# Substitutions in a nanobody against the ATP synthase epsilon chain

The starting design was a nanobody (VHH) modelled against one face of the ATP synthase epsilon chain from Rhodobacterales. All structures and binding changes here came from computation on predicted interfaces, and none was measured.

Target sequence: MAKLIQFDLVSPEKSLVSVKANEINIPGSEGDFSAMSDHAPIITTLRPGFINIFTADKEEQYFVTGGFAEVSAETTSVLAEKAFTKDDLSRAVADKLIVDAKLKHEEIGSDATAKYCSDLEVALSDI

Starting nanobody: QVQLQESGGGLVQAGGSLRLSCAASGNFFSLAIMGWYRQAPGKEREFVAAIIRGGNTMYADSVKGRFTISRDNAKNTVYLQMNSLKPEDTAVYYCASRAGLYWGQGTQVTVSS

Co-folded model of the target and the binder:
Amino acid sequence: MAKLIQFDLVSPEKSLVSVKANEINIPGSEGDFSAMSDHAPIITTLRPGFINIFTADKEEQYFVTGGFAEVSAETTSVLAEKAFTKDDLSRAVADKLIVDAKLKHEEIGSDATAKYCSDLEVALSDI
Amino acid sequence: QVQLQESGGGLVQAGGSLRLSCAASGNFFSLAIMGWYRQAPGKEREFVAAIIRGGNTMYADSVKGRFTISRDNAKNTVYLQMNSLKPEDTAVYYCASRAGLYWGQGTQVTVSS
């Protein structure tokens, strides 16, 4: 029987996600990856994208706009800038996220803010 | 079992500073994410700050730039340095593990004009 890992996610607007999971898909800045039990330690920033959580009897999904993930053999801990369930992520909410990101890029004008806007638009294109 | 004990609250004038401490005990994964929440009278509990074991942090917009969360993993202690305090920061501040799955008893912070 595979060992479970403890997944915790915190964001300022979303109080808590806390579950035991078999596998967690994470949108890391250097590429998407899966966290499972005994995964090598990783600390990464997050791209805008979906975290998928596979438990014994269901899947859960949260959209994150960015943040940090810390993976260890027994835990996966996420601090998200913003996190949304499927029900919370309407087209109106998604469009506002995109507008706010574009305004920030207009202000800063860096390659990083341009990439963020592109990643965000791709992640939210088919909701 | 997680145990959390806050200290450092008190009365302070606007513009002042306070440093809260939280002594924690628990197993390794129960203390991976630690944080501070606060509750003013008649209001809902709100997020203030969080920190993961590796040191990355997140803050509520209302405190960003004024508050700093830190931790000492060897002592299992979490701190909240609160600068430039305002009357609206008046609340009971709770140390929390795992985004509020476990709470301390809270420490009162009162900011007077």

Numbering is sequential along each chain, without an antibody scheme. The binder sat mostly on the target's strands. In CDR1, F29 lay against target Q6 and T75, and I33 against D8, V10 and S77. Framework F47 covered target V10 and P12.

In CDR2, I52 met target E70 and L79, the G54 backbone hydrogen-bonded to E70, N56 rested on F68, and M58 reached P12, F68, L79, A80 and E81. In CDR3, R98 hydrogen-bonded to target Q6 and S18, while A99 sat against V10 and L16.

## Design 1: F29Q and G54N

Introducing F29Q and G54N left predicted affinity about where it started, so neither was kept. At binder position 29, glutamine held on to target T75 but lost Q6. N54 leaned against target I43 and gave up the backbone hydrogen bond to E70. Binder I52 also gained target F68, while I33 lost D8, so gains and losses may have cancelled.

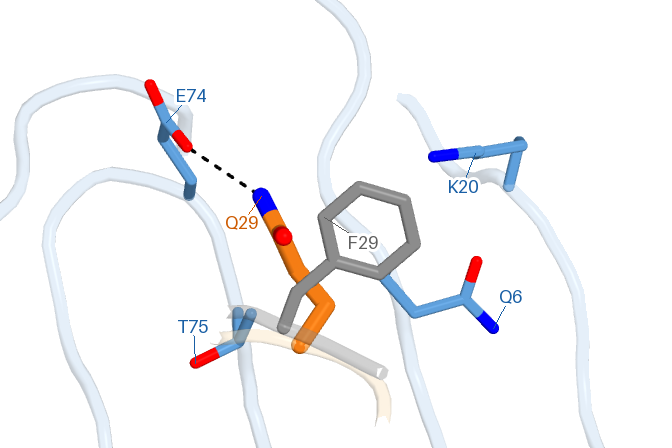
F29Q near target Q6, K20, E74 and T75, with the old side chain gray, the new one orange and target residues blue. The close-ups each come from a single predicted structure, whose polar contacts are dashed; the discussion ignores those that don't recur across predictions.

## Design 2: R98Y

Comparing R98Y with the starting design, the predicted advantage went to the start by a wide margin. The binder's arginine had hydrogen-bonded to target Q6 and S18, whereas the tyrosine variant could not be placed reliably. A rigid ring may be a poor replacement for a flexible, charged donor beside these polar residues.

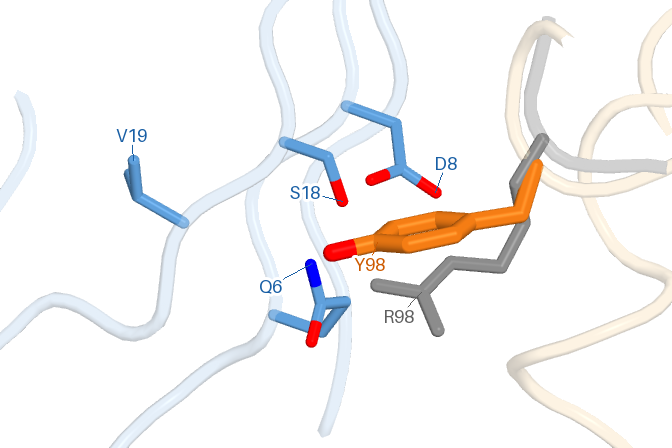
R98Y laid onto the earlier design's pose, with target Q6, D8, S18 and V19.

## Design 3: F28Y and N56I

The model placed F28Y with N56I below the starting design. Binder F28 had made no consistent contact, and N56 had rested on target F68. Isoleucine might seem a natural partner for that ring, but the variant's position was too uncertain to read contacts from or to blame either substitution.

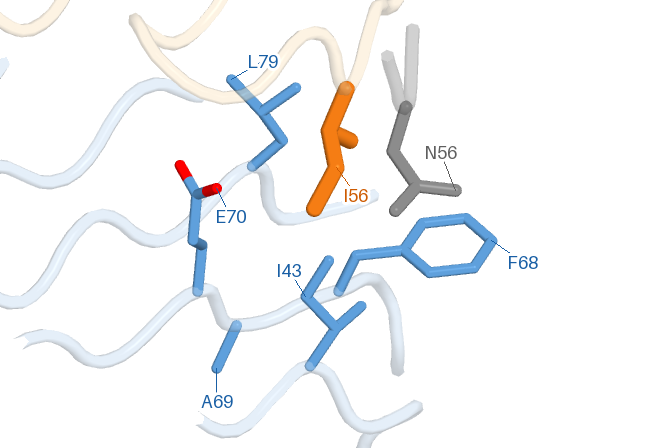
N56I with target I43, F68, E70 and L79.

## Design 4: L101D

With L101D made, the binder was predicted to grip the target far more tightly, and this became the best design so far. The CDR3 leucine had only grazed target S18, the aspartate had no lasting contact, and binder R98 lost its hydrogen bond to target Q6. The contacts did not explain the gain. Possibly a small charged residue suited this polar edge or the loop's shape better.

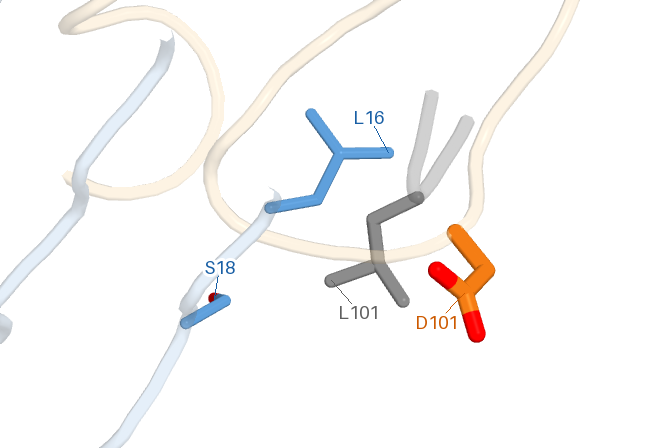
L101D beside target L16 and S18.

## Design 5: G54S and A99I

With G54S and A99I in place, predicted binding was much weaker than for design 4. Binder S54 traded the backbone hydrogen bond to target E70 for contact with I43. A99 had by then only brushed target D8 and S18, while isoleucine pressed against D8, L9, V10 and S15.

The pose shifted, perhaps to accommodate the branched side chain. A similar trade at position 54 had been tolerated in design 1, which made I99 the likelier cause, though it was not isolated.

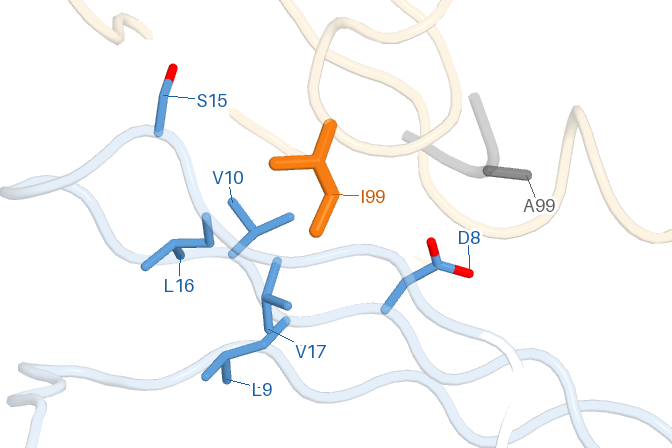
A99I with target D8, L9, V10 and S15, the old binder laid onto the new pose.

## Design 6: F29K and I33K

Introducing F29K and I33K sharply lowered predicted affinity relative to design 4. Binder F29 had lain against target E74 and T75, and I33 against D8, V10, S77 and L79. No dependable pose emerged for the variant. Despite the nearby acids, burying a lysine against V10 and L79 would probably be costly, although the two substitutions could not be separated.

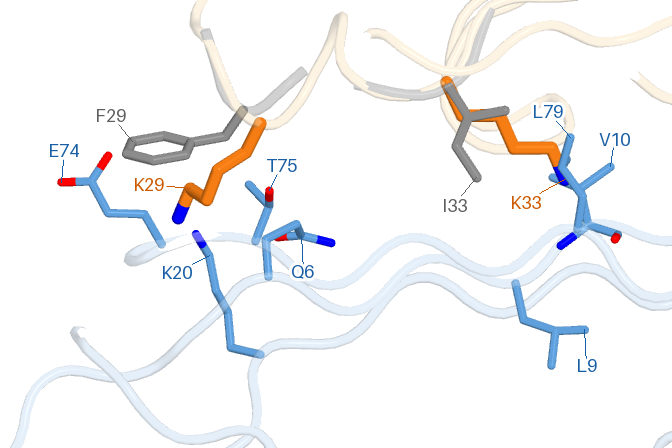
F29K and I33K laid onto the earlier design's pose, with target V10, E74, T75 and L79.

## Design 7: R53F and R98A

Between R53F with R98A and design 4, the prediction heavily favored design 4. Binder position 53 only skimmed target E70 with either side chain. R98 had loosely bordered target D8, V10, S15 and S18, while alanine settled against L16. Removing two positive charges near target acids may have hurt, but the direct contacts explained little.

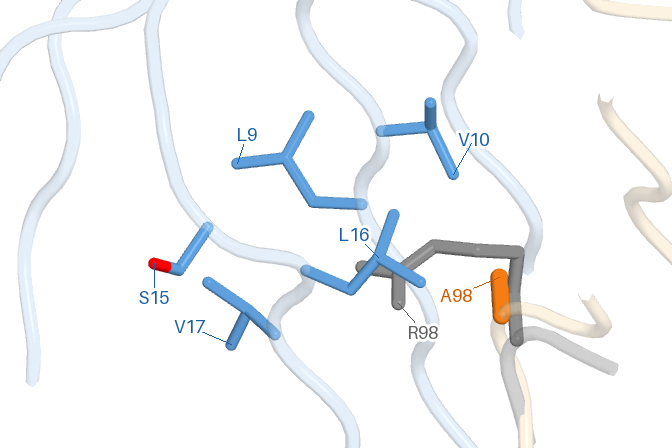
R98A with target V10, S15 and L16.

## Design 8: F28L and F29N

Scoring put F28L with F29N above design 4 in predicted binding, making this the best design so far. Binder F28 had grazed target E74 and T75, and leucine made no regular contact. N29 kept the old ring's contacts with E74 and T75 and added a hydrogen bond to E74. An amide can donate to a carboxylate as phenylalanine cannot, a plausible contribution to the pair's gain.

In this model, binder R98 also lay against target Q6 again, A99 met L16 and V17, and D101 hydrogen-bonded to S18.

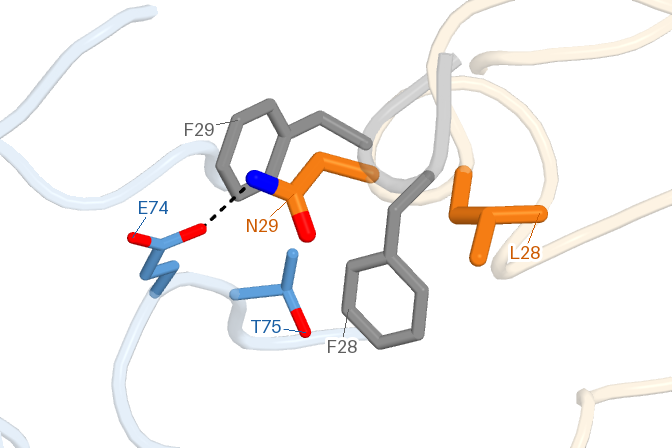
F29N and F28L beside target E74 and T75.

## Design 9: A99P and D101Y

Once A99P and D101Y were made, the modelled grip was far looser than in design 8. Binder position 99 moved from target L16 and V17 to Q6. Y101 lay against target L16 and S18 without the aspartate's hydrogen bond, and binder I52 lost target S77. Proline's restricted backbone, the bulky ring, or both may have displaced CDR3.

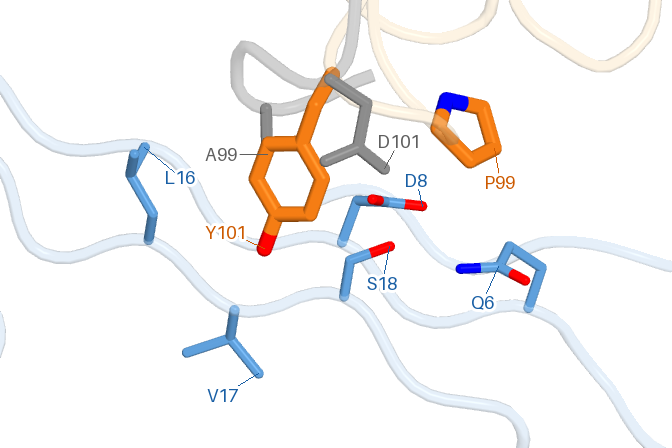
A99P and D101Y with target Q6, L16, V17 and S18, the old binder laid onto the new pose.

## Design 10: I33Y and M58R

With I33Y and M58R, computed binding was much weaker than for design 8. Binder I33 had covered target D8, V10, S77 and L79, and M58 had spanned P12, F68, L79, A80 and E81. The model found no convincing placement for the variant. A larger ring and a charge on this largely hydrophobic patch could each have disrupted it.

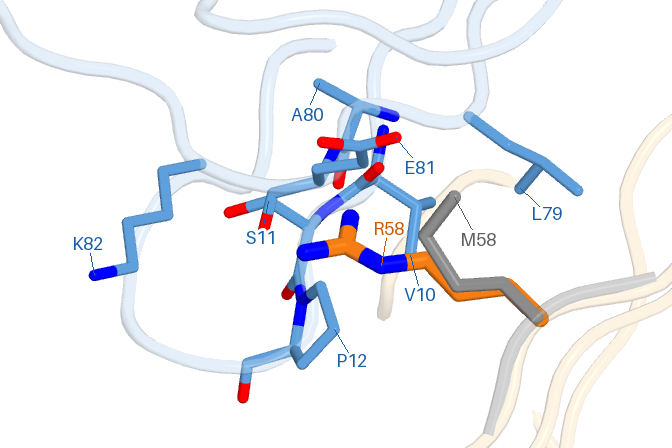
M58R laid onto the earlier design's pose, with target P12, L79, A80 and E81.

## Design 11: M58I and D101F

Introducing M58I and D101F greatly reduced predicted affinity from that of design 8. Binder I58 kept target P12 and L79 and picked up V10 and S11, but lost F68, A80 and E81, perhaps for lack of methionine's reach. F101 lost the hydrogen bond to target S18 and found no stable partner, and binder I52 lost target S77. New hydrogen bonds from the binder's R53 backbone to target E70, and from R98 to Q6, apparently did not compensate.

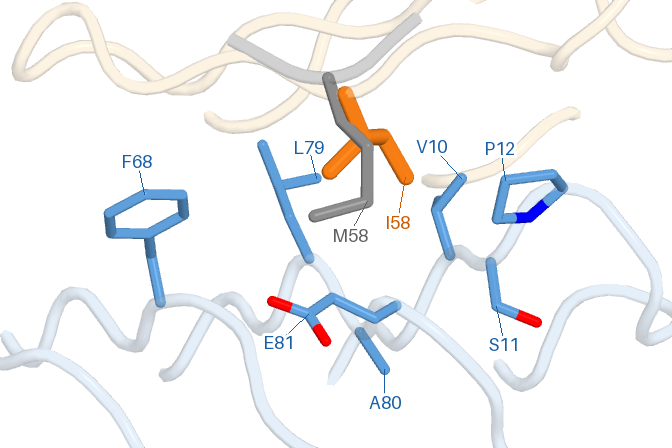
M58I with target V10, P12, F68, L79, A80 and E81.

## Design 12: A99V

For A99V against design 8, the predicted advantage lay with design 8. The binder's valine kept alanine's contacts with target L16 and V17 and added V10 and S18. Since this substitution came alone, it showed that wider contact here need not help. A side chain branching so near the backbone may have crowded the strands or strained CDR3.

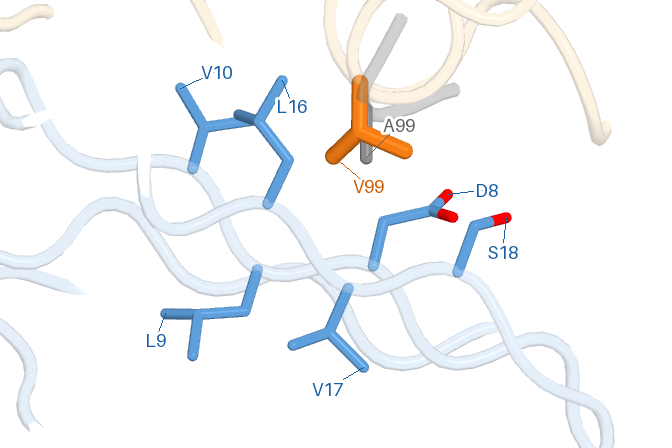
A99V with target V10, L16, V17 and S18.

## Design 13: R53N and A99P

The prediction put R53N with A99P far below design 8. Binder position 53 stayed at the fringe of target E70, while P99 left L16 and V17 and only brushed D8 and V10. Proline had now featured in two large losses, suggesting that it distorted the loop, although the charge removed at position 53 could also have mattered.

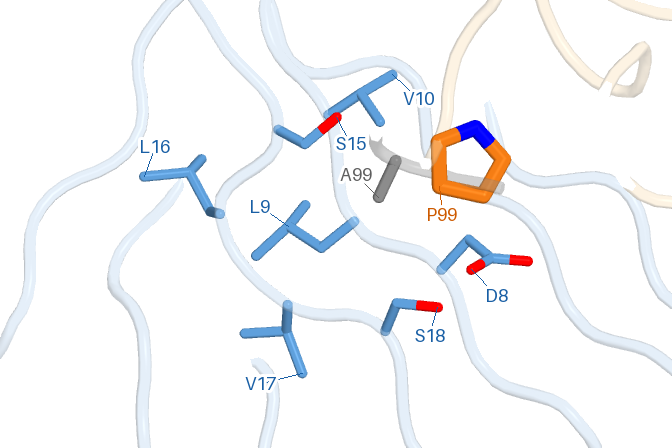
A99P with target D8, V10, L16 and V17.

## Design 14: I52L and T57Y

After I52L and T57Y, the binder was expected to hold the target more tightly than design 8, and this became the best design so far. Binder L52 met the same target residues as isoleucine: E70, S77 and L79. Y57, like threonine, only grazed target F68 and L79. Elsewhere, binder A99 lost target L16, and R98 approached the similarly charged K20. These contacts did not account for the gain, though a subtly better CDR2 fit was possible.

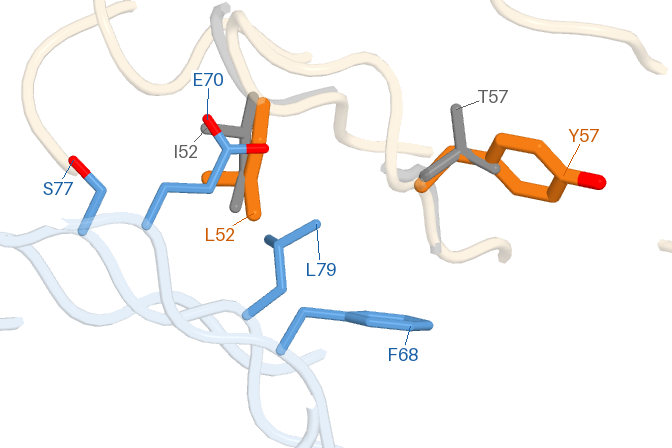
I52L and T57Y with target F68, E70, S77 and L79.

## Design 15: G54M

With G54M in place, predicted binding was about the same as for design 14, so glycine stayed. The binder's methionine preserved the backbone hydrogen bond to target E70 and lay against I43 and E70. Binder R98 moved away from target K20 and hydrogen-bonded to Q6. There seemed to be room for a side chain at position 54, but little reward for one.

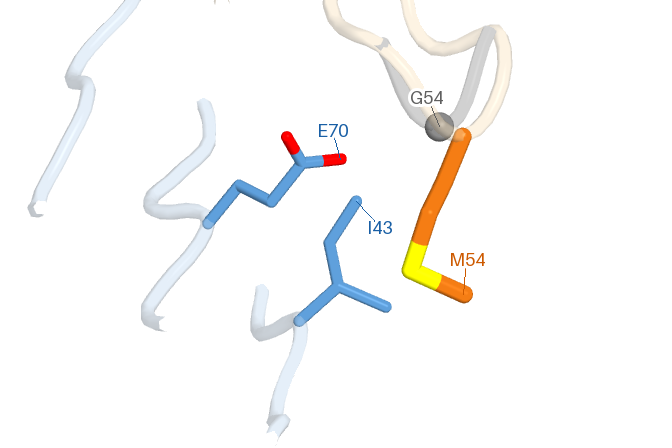
G54M beside target I43 and E70.

## Design 16: A32S and G55R

Introducing A32S and G55R lowered predicted affinity relative to design 14. Binder A32 had brushed target T75 and S77, and serine hydrogen-bonded to S77. R55, like glycine, stayed at the margin of target E70, forming no salt bridge.

Binder Y37 gained a hydrogen bond to the target's P12 backbone, and A50 reached L79. However, binder N29 shifted to target Q6, losing T75 and E74, hydrogen bond included. That loss may have outweighed the gains.

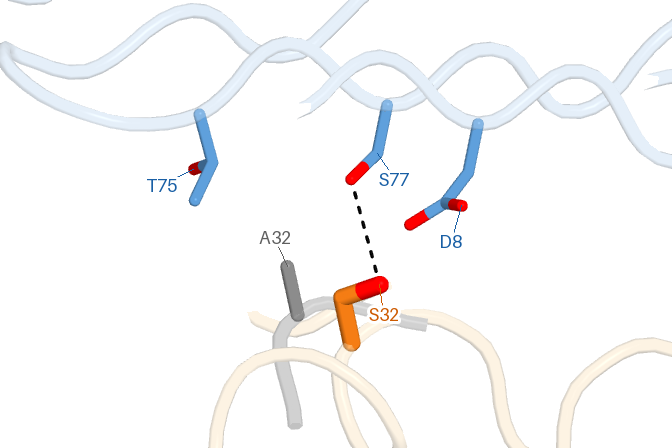
A32S with target D8, T75 and S77.

## What this target wants from a binder

Design 14 was the best overall, carrying F28L, F29N, I52L, T57Y and L101D. Its interface was confidently modelled, and its predicted binding was far better than the start's.

Final sequence: QVQLQESGGGLVQAGGSLRLSCAASGNLNSLAIMGWYRQAPGKEREFVAAILRGGNYMYADSVKGRFTISRDNAKNTVYLQMNSLKPEDTAVYYCASRAGDYWGQGTQVTVSS

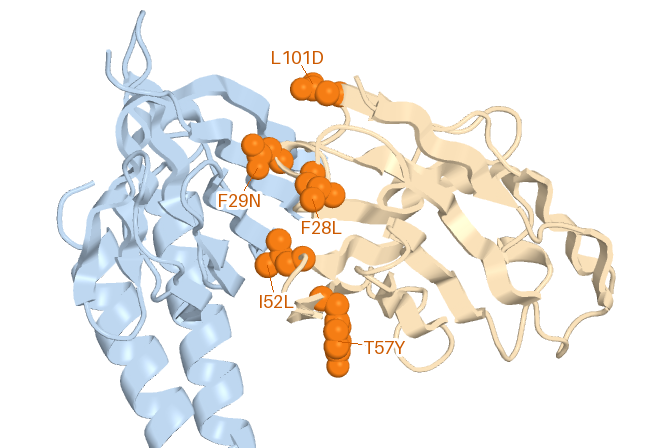
The final complex, with the target pale blue, the binder pale orange and side chains that differ from the start as orange spheres.

The predictions favored a hydrophobic center: binder I33 and F47 over target V10, L52 against L79, and the long, flexible M58 across F68, L79, A80 and E81, with N56 also resting on F68. Every variant at 33 or 58 fared much worse, though always alongside another substitution.

At the edges, they favored short polar side chains, with binder N29 hydrogen-bonding to target E74 and D101 to S18. Position 54 contributed a backbone bond to target E70, for which glycine sufficed. L28 and Y57 arrived in improving pairs, but their own roles remained unclear.

In CDR3, the predictions favored keeping R98 and a small alanine at 99. They argued against tyrosine at 98 and valine at 99 and, less directly, against isoleucine or proline at 99, aromatic rings at 101, charges in the hydrophobic center and removing R53. Extra contacts alone were a poor guide to predicted binding.